The target was a DUF6894 family protein from Bradyrhizobium sp. CCGB12.

Target sequence: MARHERIRVPLDSREMAMPEPPAPLPVFPGMTFFHFDLYDGNEDHTDEDGNDLPDVPAARRLAIEALGQMIIDAGVKDQHGLKAVTVRDARGEVLRVSANIIVSTP

Starting nanobody (VHH), numbered sequentially along the chain: EVQLQASGGGLVQAGGSLRLSCAASRSFFSSADVGWYRQAPGKQRELVASITSGGSTNYPDSVKGRFAISRDNAENTVYLQMNSLKPEDTAVYYCNTRLVGVISFWGQGTQVTVSS

The predicted pose of the binder on its target:
């Protein structure tokens, strides 16, 4: 399954609109292609597909949002410890956001 | 290992039924949207069912009324019930999870073959 066969969905379009055709050129020439690798406290999840976003601040906001969803899910499952999202572009790691869930009792 | 495992495929006669399942290994599943896609030889992959984290479903006209998607967040599993199958439904079926609208993860496919 090749990562470039999928239609890229802009951040403000969150419907499940998965790709059929080879992706056309982006309509926004200033876009940058990012990958979001997740560490959920037990396993790594590699984002092979990637996505076009306007800039690093947009990628950072998305990474923080994804981290927040992982924390919510961890709460449902009473999981603790480190959660992280690593953002990569063509040059490698751009940034990493993380949170460490520590339960302390008096 | 594969983080999403699709299963339940097989050979079935036209008019028959199959139930596919897709189990996620863990984490973020309850927050993710899930979709079933299919790809026949020489054709592009197409969406056949989706379900949001909130439970809203969507289907293309080609399968509406015949296919039903459901999710069990406690078991990290999504199901696709396929009824009234036609030879045109023959394809490899894949599941996909999508977090925050854009971060997607694909599973391995399961073959469905519908004989006339």

All structures and binding outcomes described here were computational predictions, and none was measured.

## Design 1: position 98

The first substitution was R to G at position 98, in the binder's CDR3, where the arginine had rested against M16 and M18 of a target loop. It seemed to hurt predicted binding severely, and the starting design remained the reference. The variant could not be placed reliably on the target. Glycine may have both removed the surface that met the methionines and made the base of CDR3 too flexible.

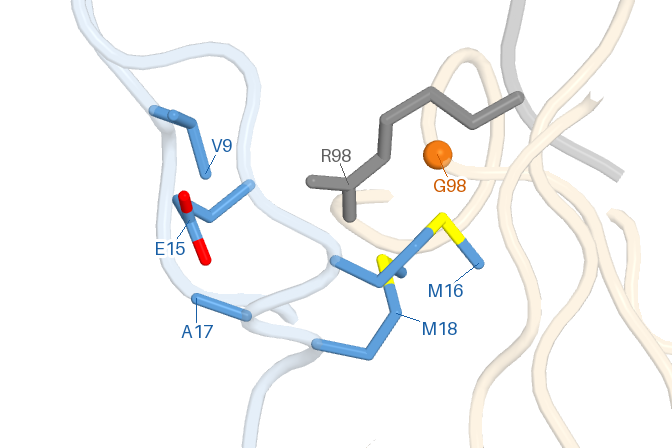
R to G at position 98, overlaid on the reference pose near target M16 and M18, with the old side chain gray, the new one orange and target residues blue. Each close-up shows one of several predicted models, with close polar atoms joined by dashes; only those that persist from model to model count as bonds in the text.

## Design 2: positions 33 and 100

This design combined D to T at position 33, in CDR1, with V to I at position 100, in CDR3. D33 had only grazed target R14, whereas V100 lay against the target's helical residues L62, E65 and A66. The pair likely made the nanobody a far looser binder than the reference, and was dropped. No dependable pose emerged, so the effect of losing a charge could not be separated from that of enlarging a β-branched side chain.

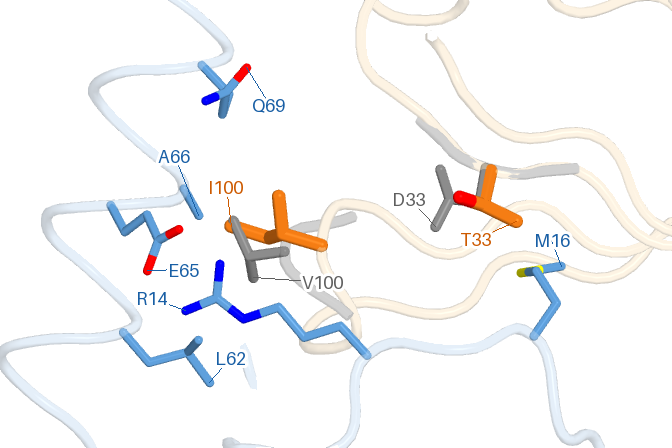
D to T at position 33 and V to I at position 100, overlaid on the reference pose near target R14, L62, E65 and A66.

## Design 3: position 101

G to D at position 101 altered a CDR3 residue that had no consistent contact with the target. What the substitution did was reduce predicted binding, and it was not kept. The binding geometry became uncertain, and no lost contact explained the decline. The loop may have needed a backbone conformation that glycine adopts easily, or may have tolerated the added charge poorly.

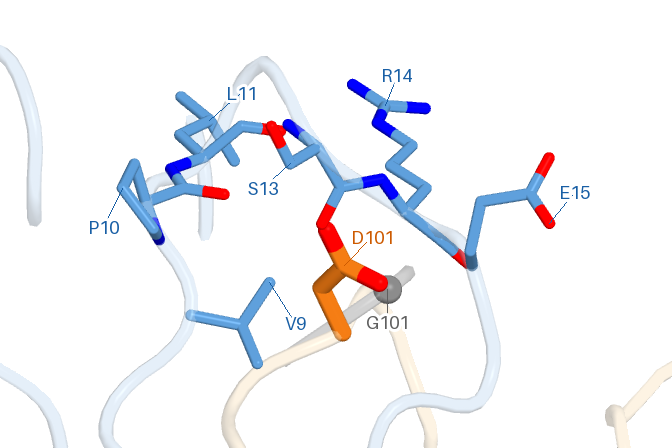
G to D at position 101, overlaid on the reference pose near target V9, L11, R14 and E15.

## Design 4: positions 100 and 105

Two CDR3 residues changed together, V to S at position 100 and F to L at position 105. V100 had touched target L62, E65 and A66, and F105 had covered target L38, H45, T46 and D47. Against the reference, this variant was probably the weaker binder, and it was set aside. Its pose was unresolved. Both substitutions reduced nonpolar surface at the interface, so either could have been responsible.

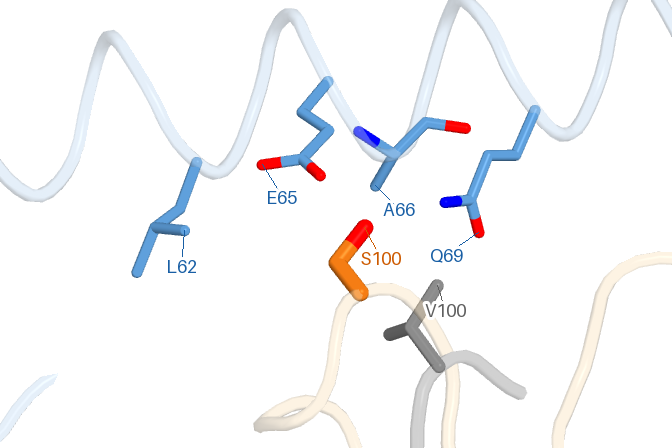
V to S at position 100, with target L62, E65, A66 and Q69.

## Design 5: position 102

Next came V to M at position 102, in CDR3. The valine had contacted target N51 and L62, and its backbone was hydrogen-bonded to N51. Once methionine was introduced, the modelled interaction strengthened, and this design became the reference. In a shifted pose, M102 kept those contacts and also reached target L53, while the binder's I103 gained contact with target L62. A longer, flexible nonpolar side chain plausibly filled the space beside these leucines better than valine.

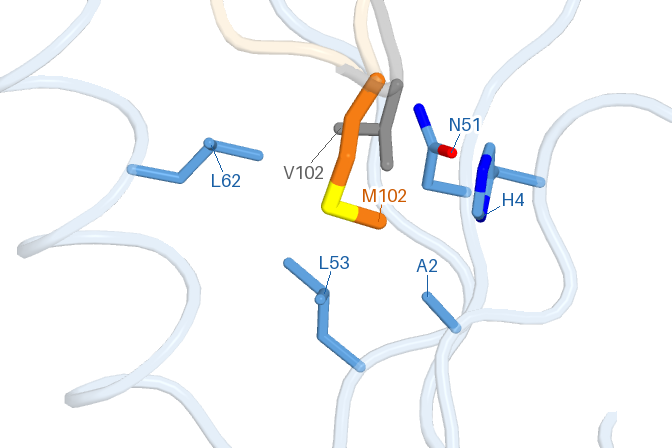
V to M at position 102 near target N51, L53 and L62, with the previous binder overlaid on the new pose.

## Design 6: position 29

F to I at position 29 changed a CDR1 residue that had met the target through a backbone hydrogen bond to D73. In silico, the variant's affinity was on par with that of the reference, which was retained. The pose moved, and I29 made no lasting contact with the target. Neither the aromatic ring nor that hydrogen bond therefore appeared essential.

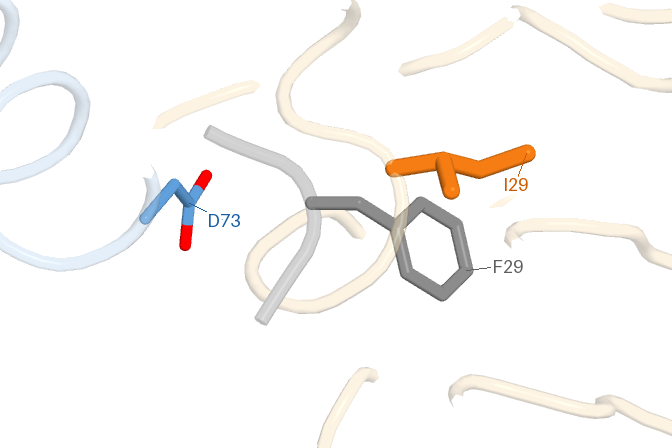
F to I at position 29, with target D73.

## Design 7: position 31

Also in CDR1, S to Q at position 31 replaced a serine that lay against target Q69 and formed hydrogen bonds with target Q69 and D73. The substitution seemed to help predicted binding, and it was carried forward with M102 as the new reference. Q31 gave up those hydrogen bonds but lay along target Q69, I72 and D73. The pose also shifted, and the backbone of binder S27 gained a hydrogen bond to target K77. Broader coverage of the helix by a longer, neutral side chain may have outweighed the lost bonds.

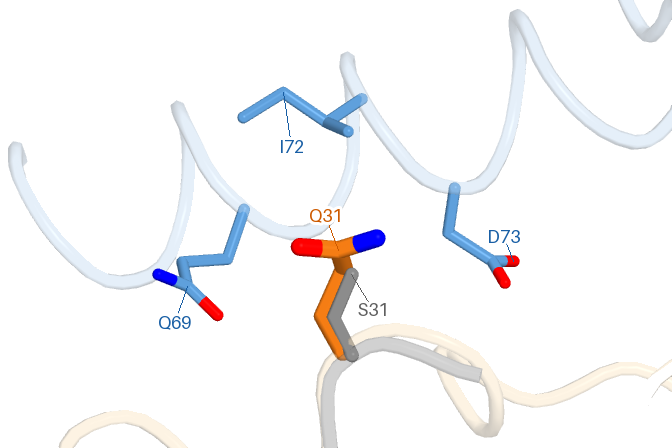
S to Q at position 31 near target Q69, I72 and D73, with the previous binder overlaid on the new pose.

## Design 8: position 103

I to T at position 103 concerned a CDR3 residue seated against target F36, D47 and L62. It likely produced a much looser binder than the reference, and isoleucine was retained. The prediction did not settle on a convincing complex. Threonine keeps the β-branch but is smaller and carries a hydroxyl, which suggested that nonpolar bulk was needed between the target's phenylalanine and leucine.

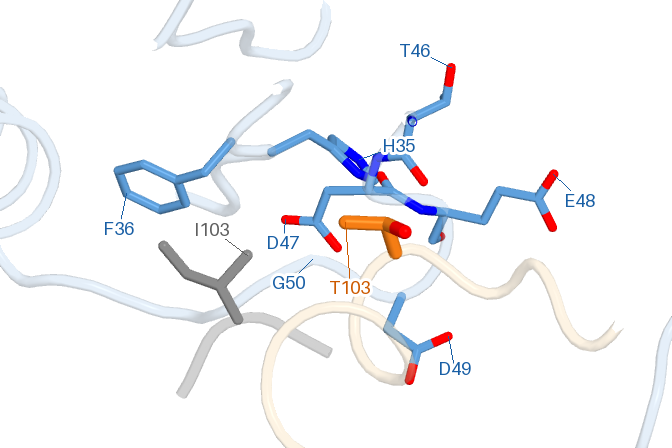
I to T at position 103, overlaid on the reference pose near target F36, D47 and D49.

## Design 9: positions 27 and 98

This design paired S to M at position 27, in CDR1, with R to Y at position 98. The backbone of S27 had bonded to target K77, while R98 by now only brushed target V9. The net effect was to reduce predicted binding sharply, and neither substitution was kept.

M27 preserved the K77 bond and touched target H45, and Y98 remained marginal to the interface. As the pose shifted, binder S25 lost its hydrogen bond to target E43, but binder R26 formed a salt bridge with E43, and binder F28 and V100 made new contacts with target D73 and Q69, respectively. These contacts did not explain so large a decline. Together with design 1, the result hinted that R98 might support the binder's own loop structure, although its effect was not isolated here.

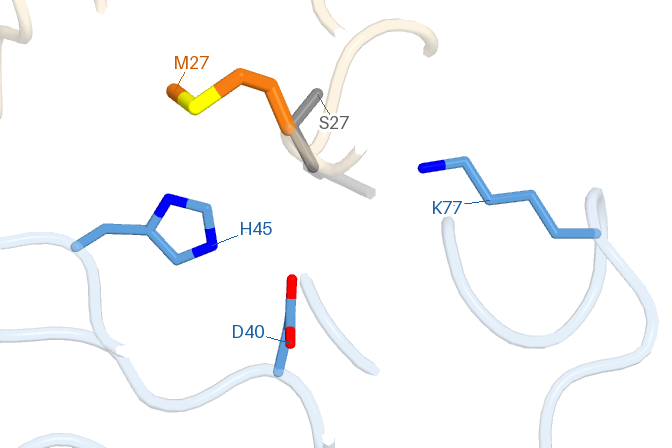
S to M at position 27, with target D40, H45 and K77.

## Design 10: position 105

F to N at position 105 exchanged the ring that lay over target L38, H45, T46 and D47 for a small amide. Relative to the reference, the variant was probably by far the weaker binder, and it was discarded. It had no reliable placement on the target. This patch seemed to need a broad nonpolar face, a reading consistent with the decline in design 4, which had included leucine here.

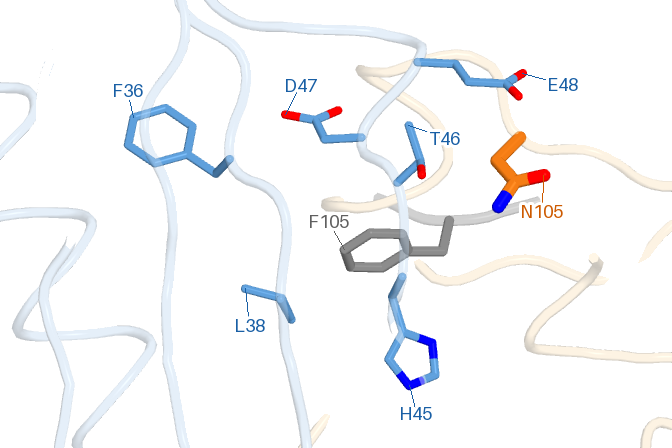
F to N at position 105, overlaid on the reference pose near target L38, H45, T46 and D47.

## Design 11: position 103

I to D at position 103 again replaced the isoleucine that touched target F36, D47 and L62. With aspartate in place, the modelled interaction weakened greatly, and the reference stood. No credible pose was obtained. A carboxylate would be costly to bury and might be repelled by target D47, but since neutral threonine had also fared badly, lost hydrophobic packing was the simpler inference.

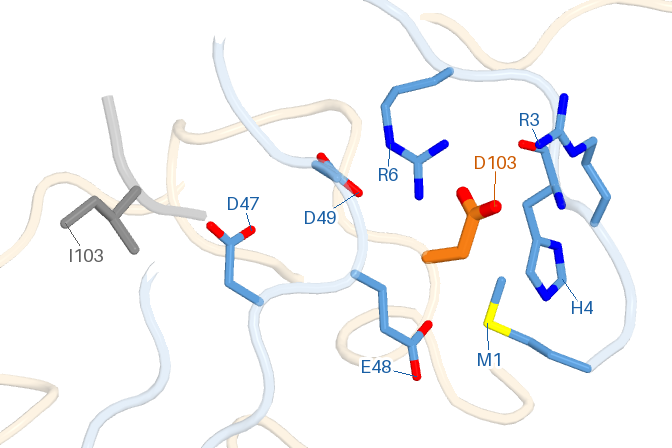
I to D at position 103, overlaid on the reference pose near target D47, E48 and D49.

## Design 12: position 31

Q to Y at position 31 put an aromatic ring where glutamine had run along target Q69, I72 and D73. Computed affinity declined steeply relative to the reference, so glutamine stayed. The variant's position on the target was poorly defined. The benefit of glutamine over serine was apparently not a matter of size alone, and a rigid ring may have been too bulky for this face of the helix.

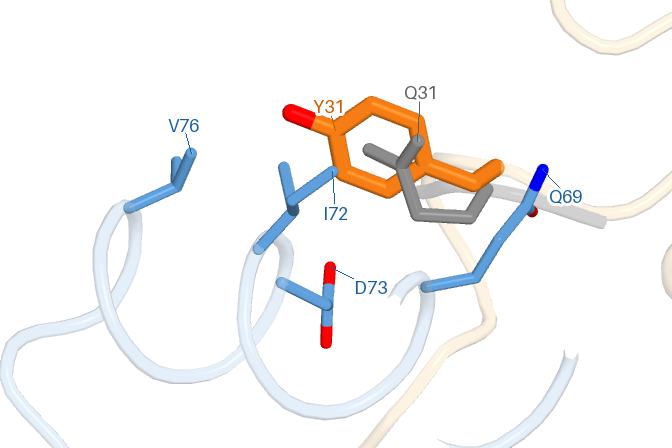
Q to Y at position 31, with target Q69, I72, D73 and V76.

## Design 13: positions 31 and 102

Q to R at position 31 was combined with M to V at position 102. Q31 had contacted target Q69, I72 and D73, while M102 had contacted target N51 and L62, with a backbone hydrogen bond to N51. The combination seemed to hurt predicted binding badly and was not adopted.

R31 kept the helix contacts and added a hydrogen bond to Q69. In the altered pose, however, V102 lacked the backbone bond to N51, and the binder's framework residue N76 lost its bond to target K77. Undoing the substitution of design 5 probably contributed, but the share due to arginine remained unknown.

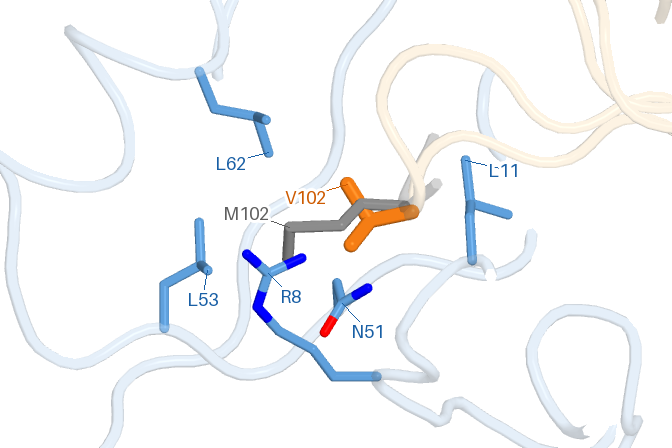
M to V at position 102, with target N51, L53 and L62.

## Design 14: position 28

F to I at position 28 changed the CDR1 residue that rested on target L38 and H45. It likely made the nanobody a looser binder than the reference, and was not carried forward. The pose shifted, and I28 touched target M70 instead. Hydrophobicity alone thus seemed insufficient, perhaps because a flat ring was needed to span L38 and H45, which binder F105 also contacted.

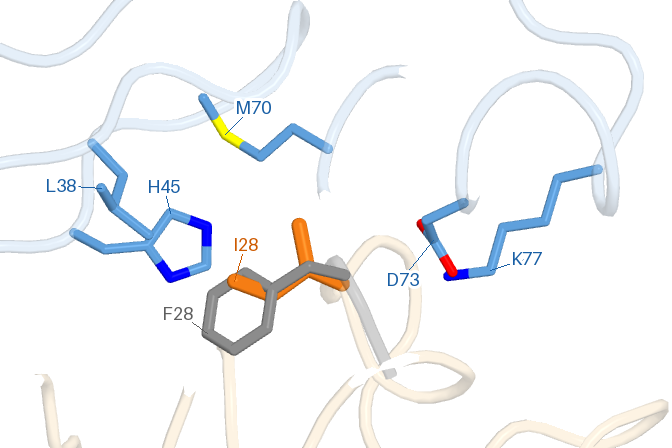
F to I at position 28, with target L38, H45 and M70.

## Design 15: positions 27 and 100

This design joined S to T at position 27 with V to L at position 100. S27 had bonded through its backbone to target K77, and V100 had lain against target L62, E65 and A66. What the pair did was boost predicted binding, and both substitutions entered the reference alongside Q31 and M102.

In the shifted pose, T27 hydrogen-bonded to target D40, E43 and H45 and nestled against D40, H45 and M70. Binder S25 gained a hydrogen bond to target H45, and the backbone of binder R26 gained one to target E43. L100 kept valine's contacts and extended to target Q69. A better anchored CDR1, fuller coverage of the helix, or both could have accounted for the gain.

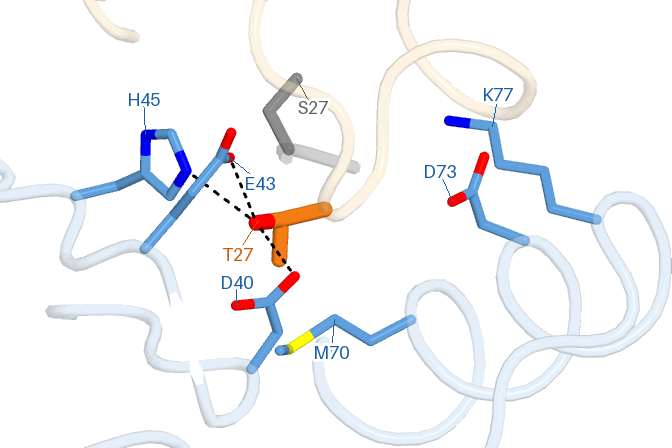
S to T at position 27, with target D40, E43, H45 and M70.

## Design 16: positions 100 and 101

L to V at position 100 was made together with G to K at position 101. L100 had covered target L62, E65, A66 and Q69, and G101 had only skimmed target I7. Compared with the reference, the variant was probably the weaker binder, and it was dropped. V100 touched the same residues and added a backbone hydrogen bond to Q69, while K101 found no steady partner, so the contacts offered little explanation. As in design 3, replacing glycine may have strained the loop, though the smaller side chain at position 100 could also have mattered.

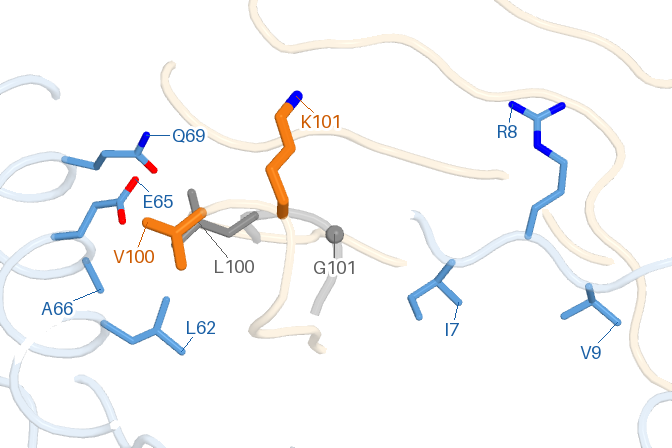
L to V at position 100 and G to K at position 101, with target I7, L62, E65, A66 and Q69.

## Design 17: positions 27 and 104

T to S at position 27 was paired with S to G at position 104, in CDR3. T27 had bonded to target D40, E43 and H45 and touched M70, and S104 had bonded to target D49. With both introduced, the modelled interaction persisted essentially unaltered, and the reference was kept. The pose shifted, with S27 still bonding to D40 and H45 but no longer reaching E43 or M70, and G104 merely grazing target D47. Unless the effects cancelled, both threonine's methyl group and the S104 hydrogen bond were dispensable, which pointed tentatively to L100 as the source of the gain in design 15.

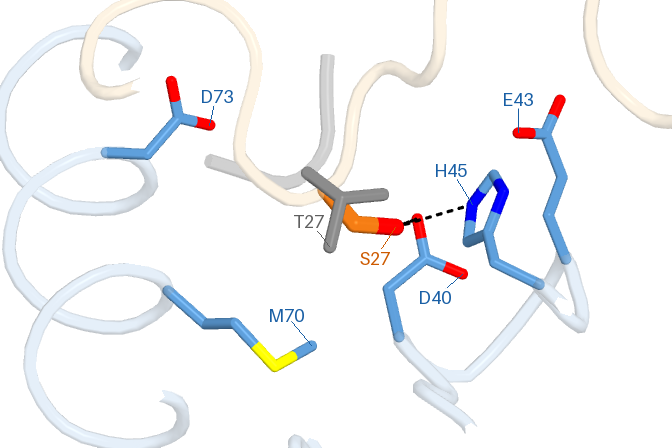
T to S at position 27, with target D40, E43, H45 and M70.

## The resulting binder and the target's preferences

The best overall was design 15, which differed from the start at T27, Q31, L100 and M102. It was predicted to bind far better than the starting nanobody, and its interface was modelled with moderate confidence.

Final sequence: EVQLQASGGGLVQAGGSLRLSCAASRTFFSQADVGWYRQAPGKQRELVASITSGGSTNYPDSVKGRFAISRDNAENTVYLQMNSLKPEDTAVYYCNTRLLGMISFWGQGTQVTVSS

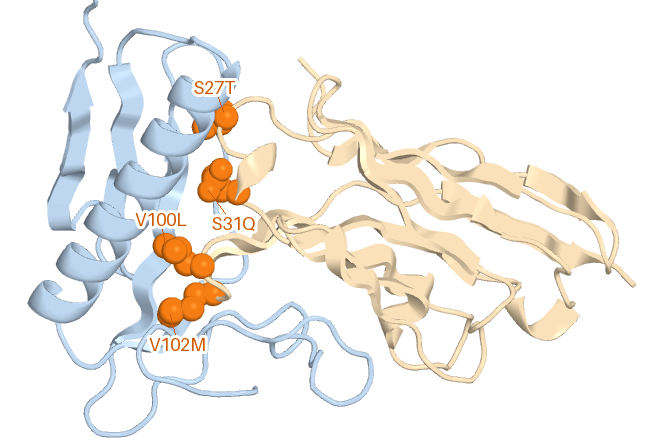
The final complex, with the target pale blue, the binder pale orange and the side chains that differ from the start as orange spheres.

The predictions favored an interface carried largely by nonpolar side chains. Binder F28 and F105 supplied aromatic rings over target L38 and H45, I103 supplied aliphatic bulk against target F36 and L62, and M102 supplied a long, flexible side chain beside target N51 and L62. Along the target helix, the predictions favored neutral glutamine at binder position 31 and, less certainly, leucine at position 100. A small hydroxyl-bearing residue at position 27, either threonine or serine, appeared to suit target D40 and H45.

Binder R98 and G101 were best left in place despite their sparse contacts, whereas positions 29 and 104 seemed more tolerant. The predictions argued against polar or charged residues at position 103, smaller nonaromatic residues at positions 28 and 105, tyrosine at position 31, and a charged side chain in place of G101.